Residue swaps in a minibinder designed against an acyl-CoA N-acyltransferase

The target was an acyl-CoA N-acyltransferase from Hyaloscypha variabilis.

Target sequence: MSASQASQESEFPYTISPARTPADMEAIRSLLKIYSHGQREKQAAILNAESASLPGRFSPPHGEMLLARANSSEQEAIGWIGLRPFPALSDPQAEVCNTNACKAKRLYVAEKYRGWGIGKALMREVMRTAKDKGFIEMRISVERTLKKEIEIYKRWGFVGIDKYFESVLPGLNHLVYLSFKL

Starting binder sequence: MTELEKAEALLREFARDFDGGNSGPDSPTILAFERYFAKYAGADADSDATRLRDILAFLDRVDDEMN

Co-folded model of the target and the binder:
């Protein structure tokens, strides 16, 4: 099977790399701004604070941000994904939790670049990064109404799991939780 | 602003948004924050460092729950 074929034949050239420079942070802030328009209005305070403090919870060495840029003279930002440990290092449970797990969050590909497999490439690369950092499990959360996305993740090897953290907000039950062994 | 002051402002801003303008002590979000950390209270429970850590951990859980 020519595994490289899904990645090369209908794709324009782009590069995925760790985000490091101030320009990389500004690129991710721009993508986050667009991403936030598709999110719950009540998340705005949290997403604004995340943007202002980048790399924040995604800071190396325990976290990471991967940024996709077009191989053009403008090298425009076309997508990104964030990686962090779970539980967060600030969580009191981090000292007693023995899962060595991470979460991938904020997967986003700009609309004009969708349909080229860039989201899968970002996920694949963040899985490699997480494995290299020593994580043994990657977790994601998906809106339960996004059934096509859930099936795609399952085809990529994610499996459904129960919610794995204590609820802290009343009345929310809108997510499916998925896990991948790294 | 100190990091604690920033974190407290963010918690109140989120509570105001989530609870329809209420970020006072009877807001459901503020009550949830207090309950979540009551079980971790110890001798150092009122230090600035502990409070900052608690607010950041709570906001991480809020983010996980909202997505």
């Amino acid at each position: 099977m020519s595994a490289s074929q899904a990645s090369q034949e209908s794709e324009f050239p782009y590069t995925i790399s760790p985000a490091r420079t101030p320009a990389d942070m500004e690129a991710i802030r721009s993508l986050l701004k667009i991403y936030s328009h598709g999110q719950r209005e009540k998340q705005a305070a949290i997403l604004n604070a995340e943007s202002a403090s980048l790399p924040g919870r995604f800071s190396p060495p325990h976290g990471e941000m991967l940024l996709a840029r077009a191989n053009s003279s403008e090298q425009e930002a076309i997508g990104w994904i964030g990686l962090r440990p779970f539980p967060a290092l600030s969580d009191p449970q981090a000292e007693v939790c023995n899962t060595n797990a991470c979460k991938a969050k904020r997967l986003y590909v700009a609309e004009k670049y969708r349909g080229w497999g860039i989201g899968k490439a970002l996920m694949r690369e963040v899985m490699r990064t997480a494995k290299d950092k020593g994580f043994i499990e990657m977790r994601i959360s998906v809106e339960r109404t996004l059934k096509k996305e859930i099936e795609i993740y399952k085809r990529w090897g994610f499996v459904g799991i129960d919610k794995y953290f204590e609820s802290v907000l009343p009345g929310l039950n809108h997510l499916v939780y998925l896990s991948f062994k790294l | 602003m100190t990091e604690l002051e920033k974190a407290e402002a963010l918690l109140r801003e989120f509570a105001r948004d989530f609870d329809g303008g209420n970020s006072g002590p009877d807001s459901p979000t503020i009550l949830a924050f207090e309950r979540y950390f009551a079980k971790y209270a110890g001798a150092d429970a009122d230090s600035d460092a502990t409070r900052l850590r608690d607010i950041l951990a709570f906001l991480d859980r809020v983010d996980d729950e909202m997505n």

All structures and outcomes described here were predicted by computation, and none was tested experimentally.

The first trial combined F37Y, L56K and M66R. This variant was predicted to bind far less tightly than the parent (the best design so far, here the starting binder). In the parent, F37 on helix 2 lay against target P92, while on helix 3, L56 grazed target S90 and M66 rested on target K42, Q43 and L169, with a backbone hydrogen bond to target H174. The variant could not be placed reliably on the target. A positive charge beside target K42 and L169 may have been unfavorable, but the swaps' effects could not be separated.

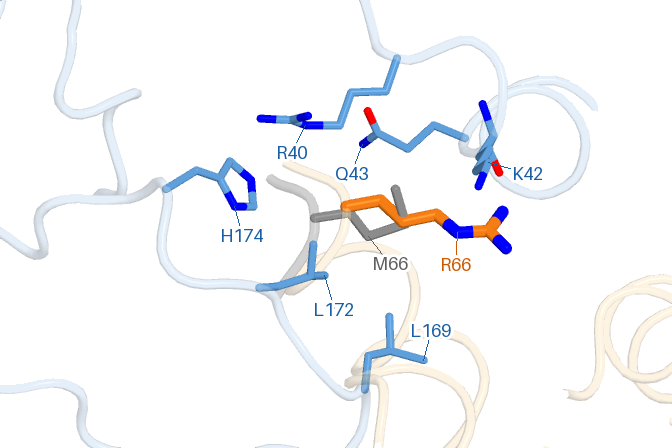
The M66R swap, with the variant laid onto the parent's pose, showing the old side chain in gray, the new one in orange and target R40, K42, Q43, L169, L172 and H174 in blue. The close-ups each come from a single predicted structure, whose polar contacts are dashed; the text counts only contacts that most of the models share.

In the second trial, E65P greatly decreased the binder's predicted affinity. E65, on helix 3, had formed a salt bridge with target K163, hydrogen-bonded to target S167 and the backbone of V168 and L169, and packed along the same loop. The proline variant adopted a different pose, with P65 against target L175 and its backbone hydrogen-bonded to target Y35. Proline cannot replace a carboxylate's bonds and tends to distort helices, and either effect could explain the loss.

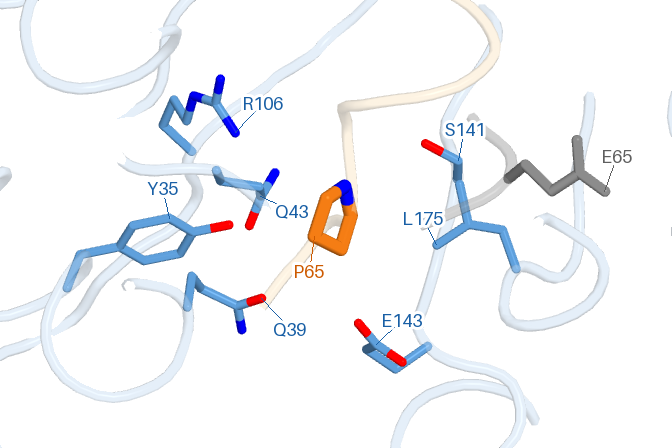
The E65P swap, with the parent laid onto the new pose, and target Y35, Q39, Q43, R106, S141, E143 and L175.

The binder with D64R, in the third trial, was a far weaker predicted hit than the parent. D64, also on helix 3, had made salt bridges with R84, K103 and K105 on the target's strands and touched target F165. No dependable pose emerged for the variant, probably because arginine brought a positive charge into an already positive cluster.

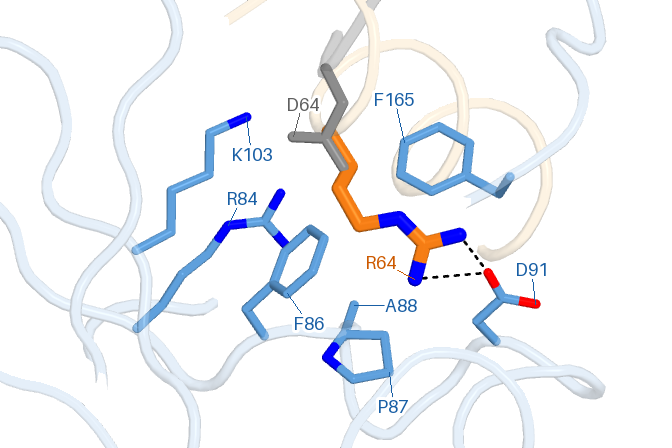
The D64R swap with target R84, F86, P87, A88, D91, K103 and F165.

The fourth trial, A32G, left predicted affinity essentially unchanged. Alanine and glycine at this helix 2 position both only brushed target V168, so the methyl group appeared to contribute little. Elsewhere, binder D63 lost its contact with target I46, and binder M66 and N67 lost backbone hydrogen bonds, without evident cost. The parent was retained.

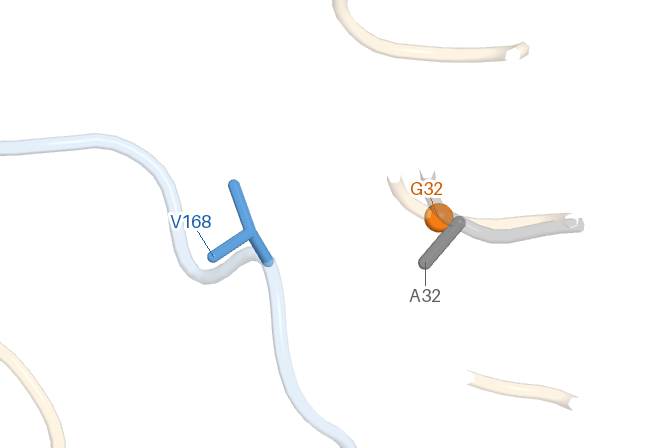
The A32G swap with target V168.

The fifth trial combined R53Q, L59D and M66Q, and this variant was predicted to bind far less tightly than the parent. On the parent's helix 3, R53 lay against target S90, L59 skimmed target I46, and M66 contacted target K42, Q43 and L169. The variant had no reliable placement. Putting polar groups beside target I46 and L169 was a plausible cause, although no single swap could be blamed.

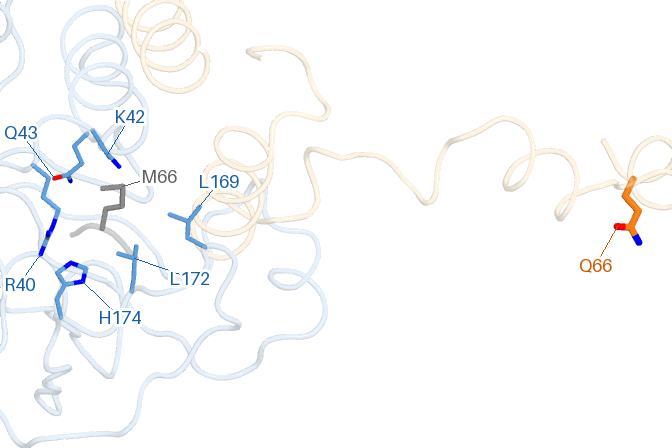
The M66Q swap, with the variant laid onto the parent's pose, and target R40, K42, Q43, L169, L172 and H174.

In the sixth trial, A32M did not appreciably alter the binder's predicted affinity. Where alanine had only brushed target V168, the longer side chain packed against target V168 and P170, while binder R61 lost a hydrogen bond to target Q93. Since neither shrinking nor enlarging binder residue 32 mattered, it seemed to be a tolerant position, and alanine was kept.

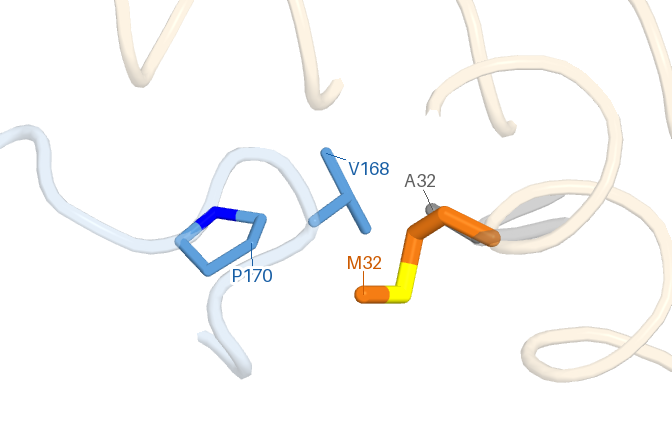
The A32M swap with target V168 and P170.

The binder with D60Q, in the seventh trial, was a predicted hit comparable to the parent. D60 on helix 3 had formed a salt bridge with target R57 and touched target A88; glutamine contacted both without the charge pair. Binder D17 and T29 gained contacts, while binder V62, D64 and E65 lost some. The salt bridge therefore seemed dispensable, or its loss was offset. The swap was not kept.

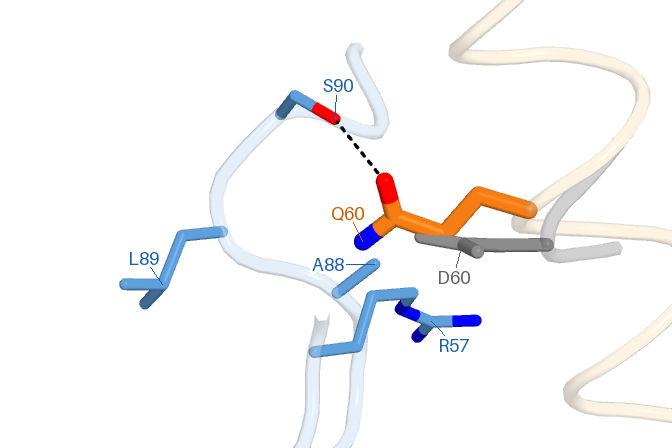
The D60Q swap with target R57, A88, L89 and S90.

In the eighth trial, F18Q, L56E and M66L together raised predicted affinity. On helix 1, F18 had lain against target K42 and L169 and hydrogen-bonded to K42 through its own backbone. Q18 left L169 but stayed on K42, bonding to that residue's backbone. E56, like the leucine before it, hardly reached target S90. L66 kept methionine's contacts with target Q43, L169 and H174, though not K42. The new polar bond or the fit of leucine may have helped, but neither was tested alone. All three swaps entered the new parent.

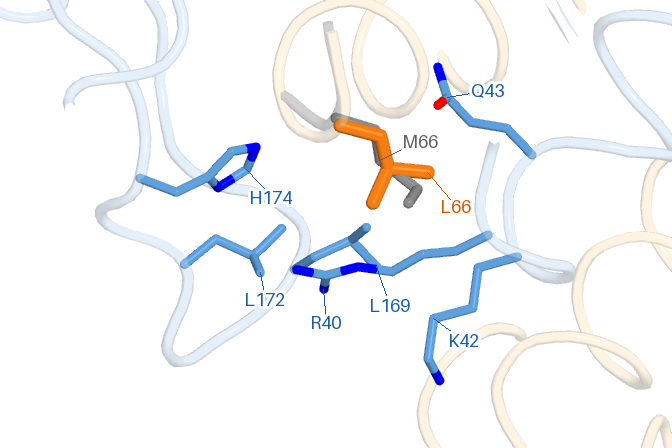
The M66L swap with target R40, K42, Q43, L169, L172 and H174.

The L66Q variant of the ninth trial was predicted to bind less tightly than the parent. Glutamine preserved the contact with target Q43 and the backbone hydrogen bond to target H174, but no longer packed against target L169. Among other shifts, binder E65 lost its salt bridge to target K163. This suggested that position 66 needed a nonpolar side chain, consistent with the earlier combinations containing M66R or M66Q.

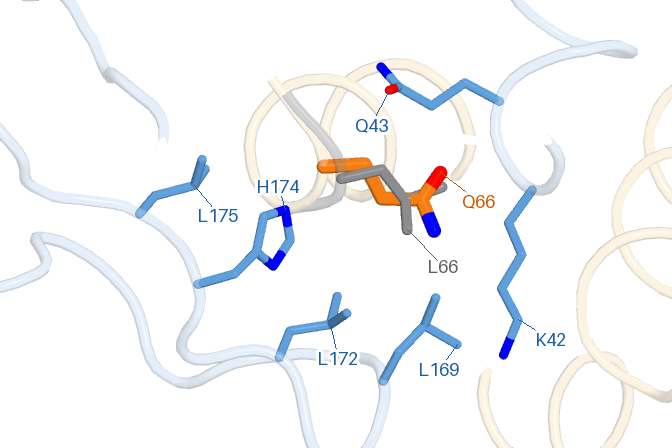
The L66Q swap with target K42, Q43, L169, L172, H174 and L175.

In the tenth trial, D54L increased the binder's predicted affinity. D54 on helix 3 had made no lasting contact with the target, whereas leucine settled against target P92, whose nonpolar ring probably suited it. Binder D17 also gained contact with target K42 and hydrogen bonds to the backbone of target A44 and A45, while binder E13 and A57 lost contacts. D54L was carried forward.

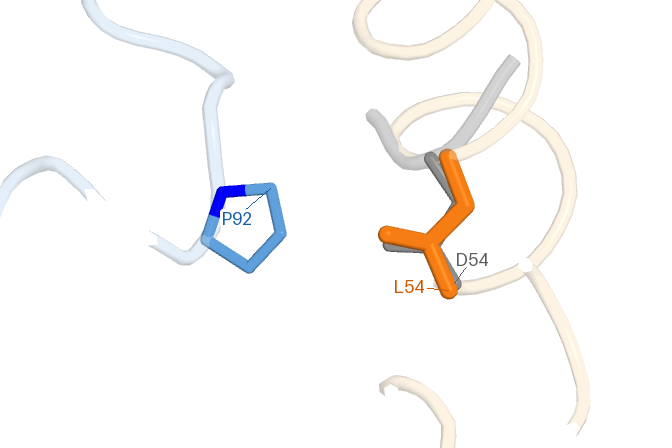
The D54L swap with target P92.

The binder with E56R, in the eleventh trial, was a predicted hit on a par with the parent. In that parent, the backbone of E56 hydrogen-bonded to target R57; arginine merely grazed target S90. The indifference to charge reversal suggested that this side chain mattered little, and E56 stayed.

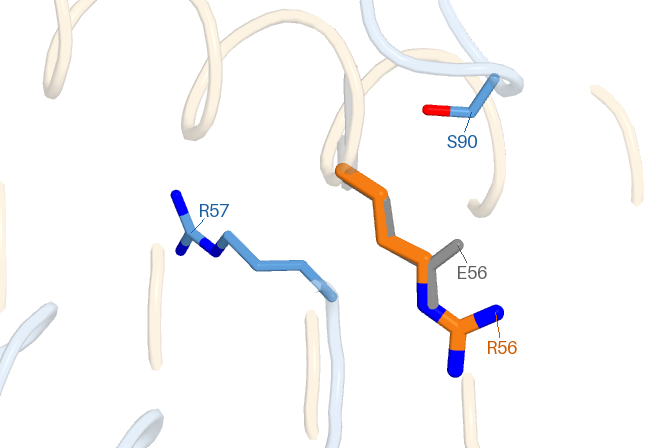
The E56R swap with target R57 and S90.

The twelfth trial, R53L, kept predicted affinity about the same. R53 had rested on target S90 and hydrogen-bonded to its backbone, while leucine made only glancing contact there. Binder Y36 also parted from target P92. These interactions apparently contributed little, and the parent was unchanged.

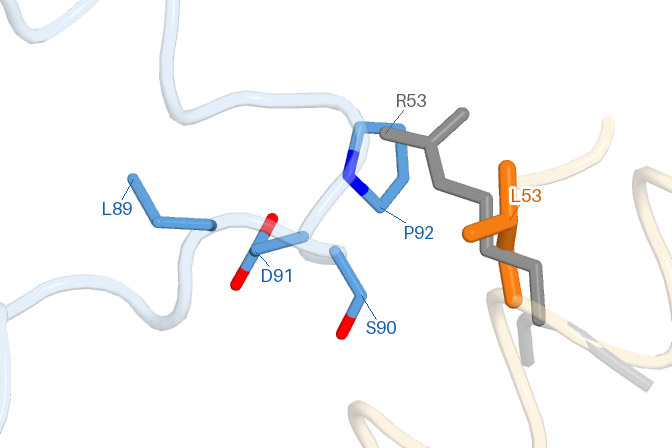
The R53L swap with target L89, S90, D91 and P92.

The D17F variant of the thirteenth trial was predicted to bind less tightly than the parent. D17 on helix 1 had touched target K42 and hydrogen-bonded to the backbone of target A44 and A45, at the start of a helix, where exposed amide groups commonly suit a carboxylate. Phenylalanine lay against target E41 and K42 but could not accept those bonds, and neighboring binder Q18 lost its hold on K42. New packing by binder E13 and F14 apparently did not make up for the lost polar interactions.

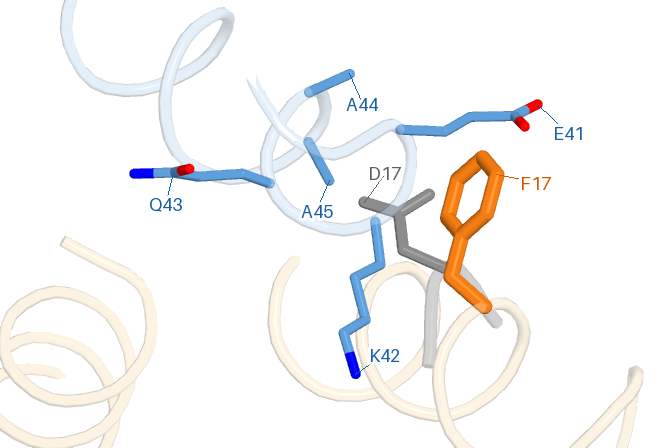
The D17F swap with target E41, K42, Q43, A44 and A45.

In the fourteenth trial, V62A increased predicted affinity. Valine and alanine at this helix 3 position both contacted target L169, so the local contacts did not explain the gain. Elsewhere, binder F14 regained target L169, binder Y40 hydrogen-bonded to target E166, and binder R53 bonded to the backbone of target D91, while contacts with target Q93 were lost. The smaller residue may have let the helices settle more favorably. This variant became the parent.

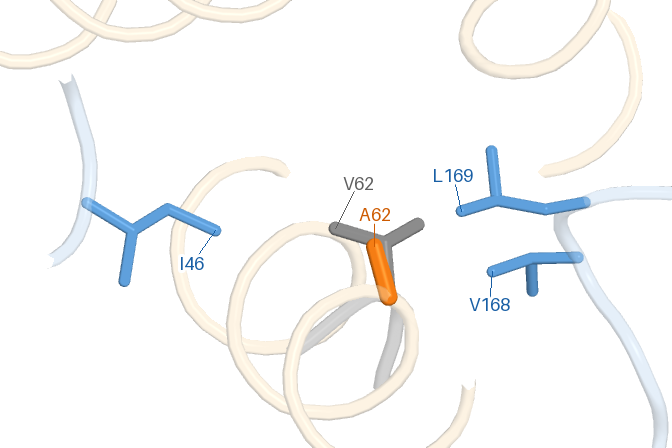
The V62A swap with target I46, V168 and L169.

The binder with L59F, in the fifteenth trial, was a weaker predicted hit than the parent. Phenylalanine packed against target I46, which leucine had scarcely reached. However, hydrogen bonds from binder D17, Y40 and R53 to target A44, E166 and D91, respectively, disappeared. The bulky ring may have gained its contact by displacing other parts of the interface.

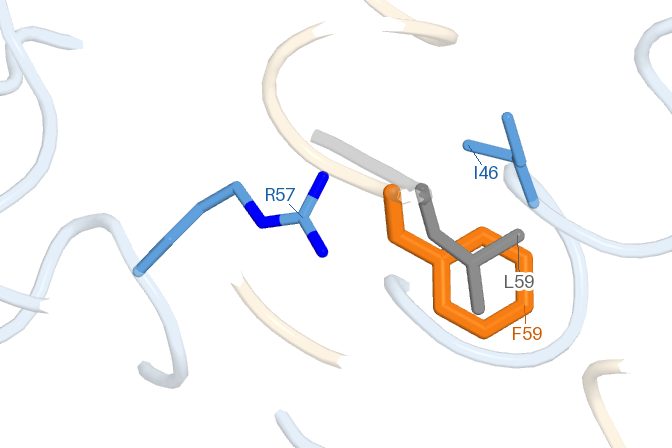
The L59F swap with target I46 and R57.

The sixteenth trial, R53Q, left predicted affinity about where it was. Glutamine kept arginine's packing on target S90 and the hydrogen bond to its backbone, but lost the bond to target D91. As with R53L, a positive charge here seemed unnecessary. The swap was not adopted.

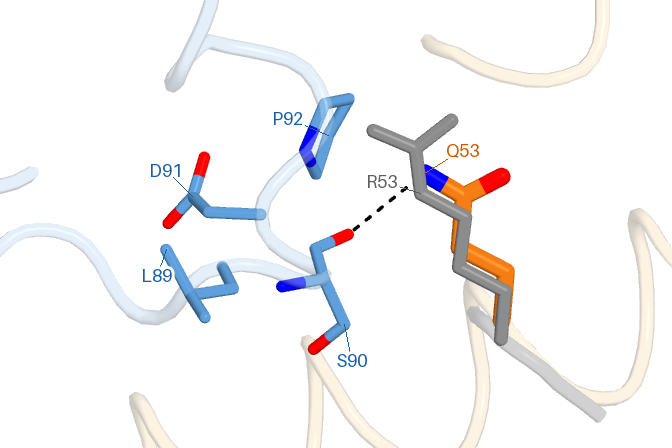
The R53Q swap with target L89, S90, D91 and P92.

The best design overall came from the fourteenth trial and carried F18Q, D54L, L56E, V62A and M66L. It was predicted to bind far better than the starting binder, and its interface was modelled with confidence.

Final binder sequence: MTELEKAEALLREFARDQDGGNSGPDSPTILAFERYFAKYAGADADSDATRLRLIEAFLDRADDELN

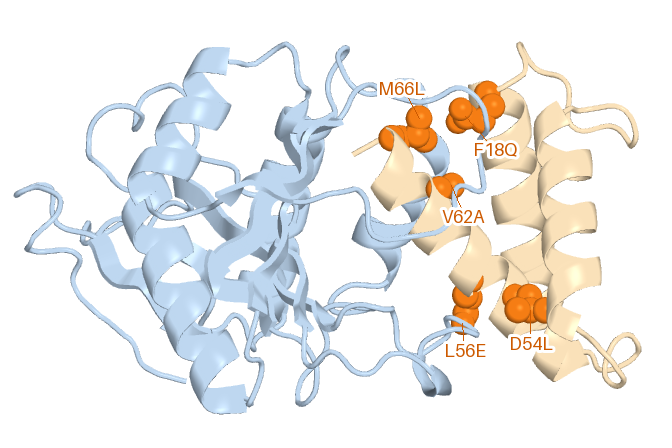
The whole final complex, with the target in pale blue, the binder in pale orange and the side chains that differ from the start as orange spheres.

Taken together, the predictions favored a binder anchored by the acidic end of helix 3, with D64 facing target R84, K103 and K105, and E65 engaging the target loop from K163 to L169. Binder D63 also paired with basic target residues, though it was never varied. Nonpolar side chains were favored at binder position 66, against target L169, and position 54, against target P92, with a small residue at 62. On helix 1, the favored design used D17 and Q18 to hydrogen-bond to the target backbone at K42, A44 and A45, although Q18 was introduced only alongside other swaps. Binder positions 32, 53, 56 and 60 tolerated the single swaps tried. The predictions argued against a positive charge at 64, proline at 65, a polar residue at 66, and phenylalanine at 17 or 59, where added packing came with the loss of hydrogen bonds.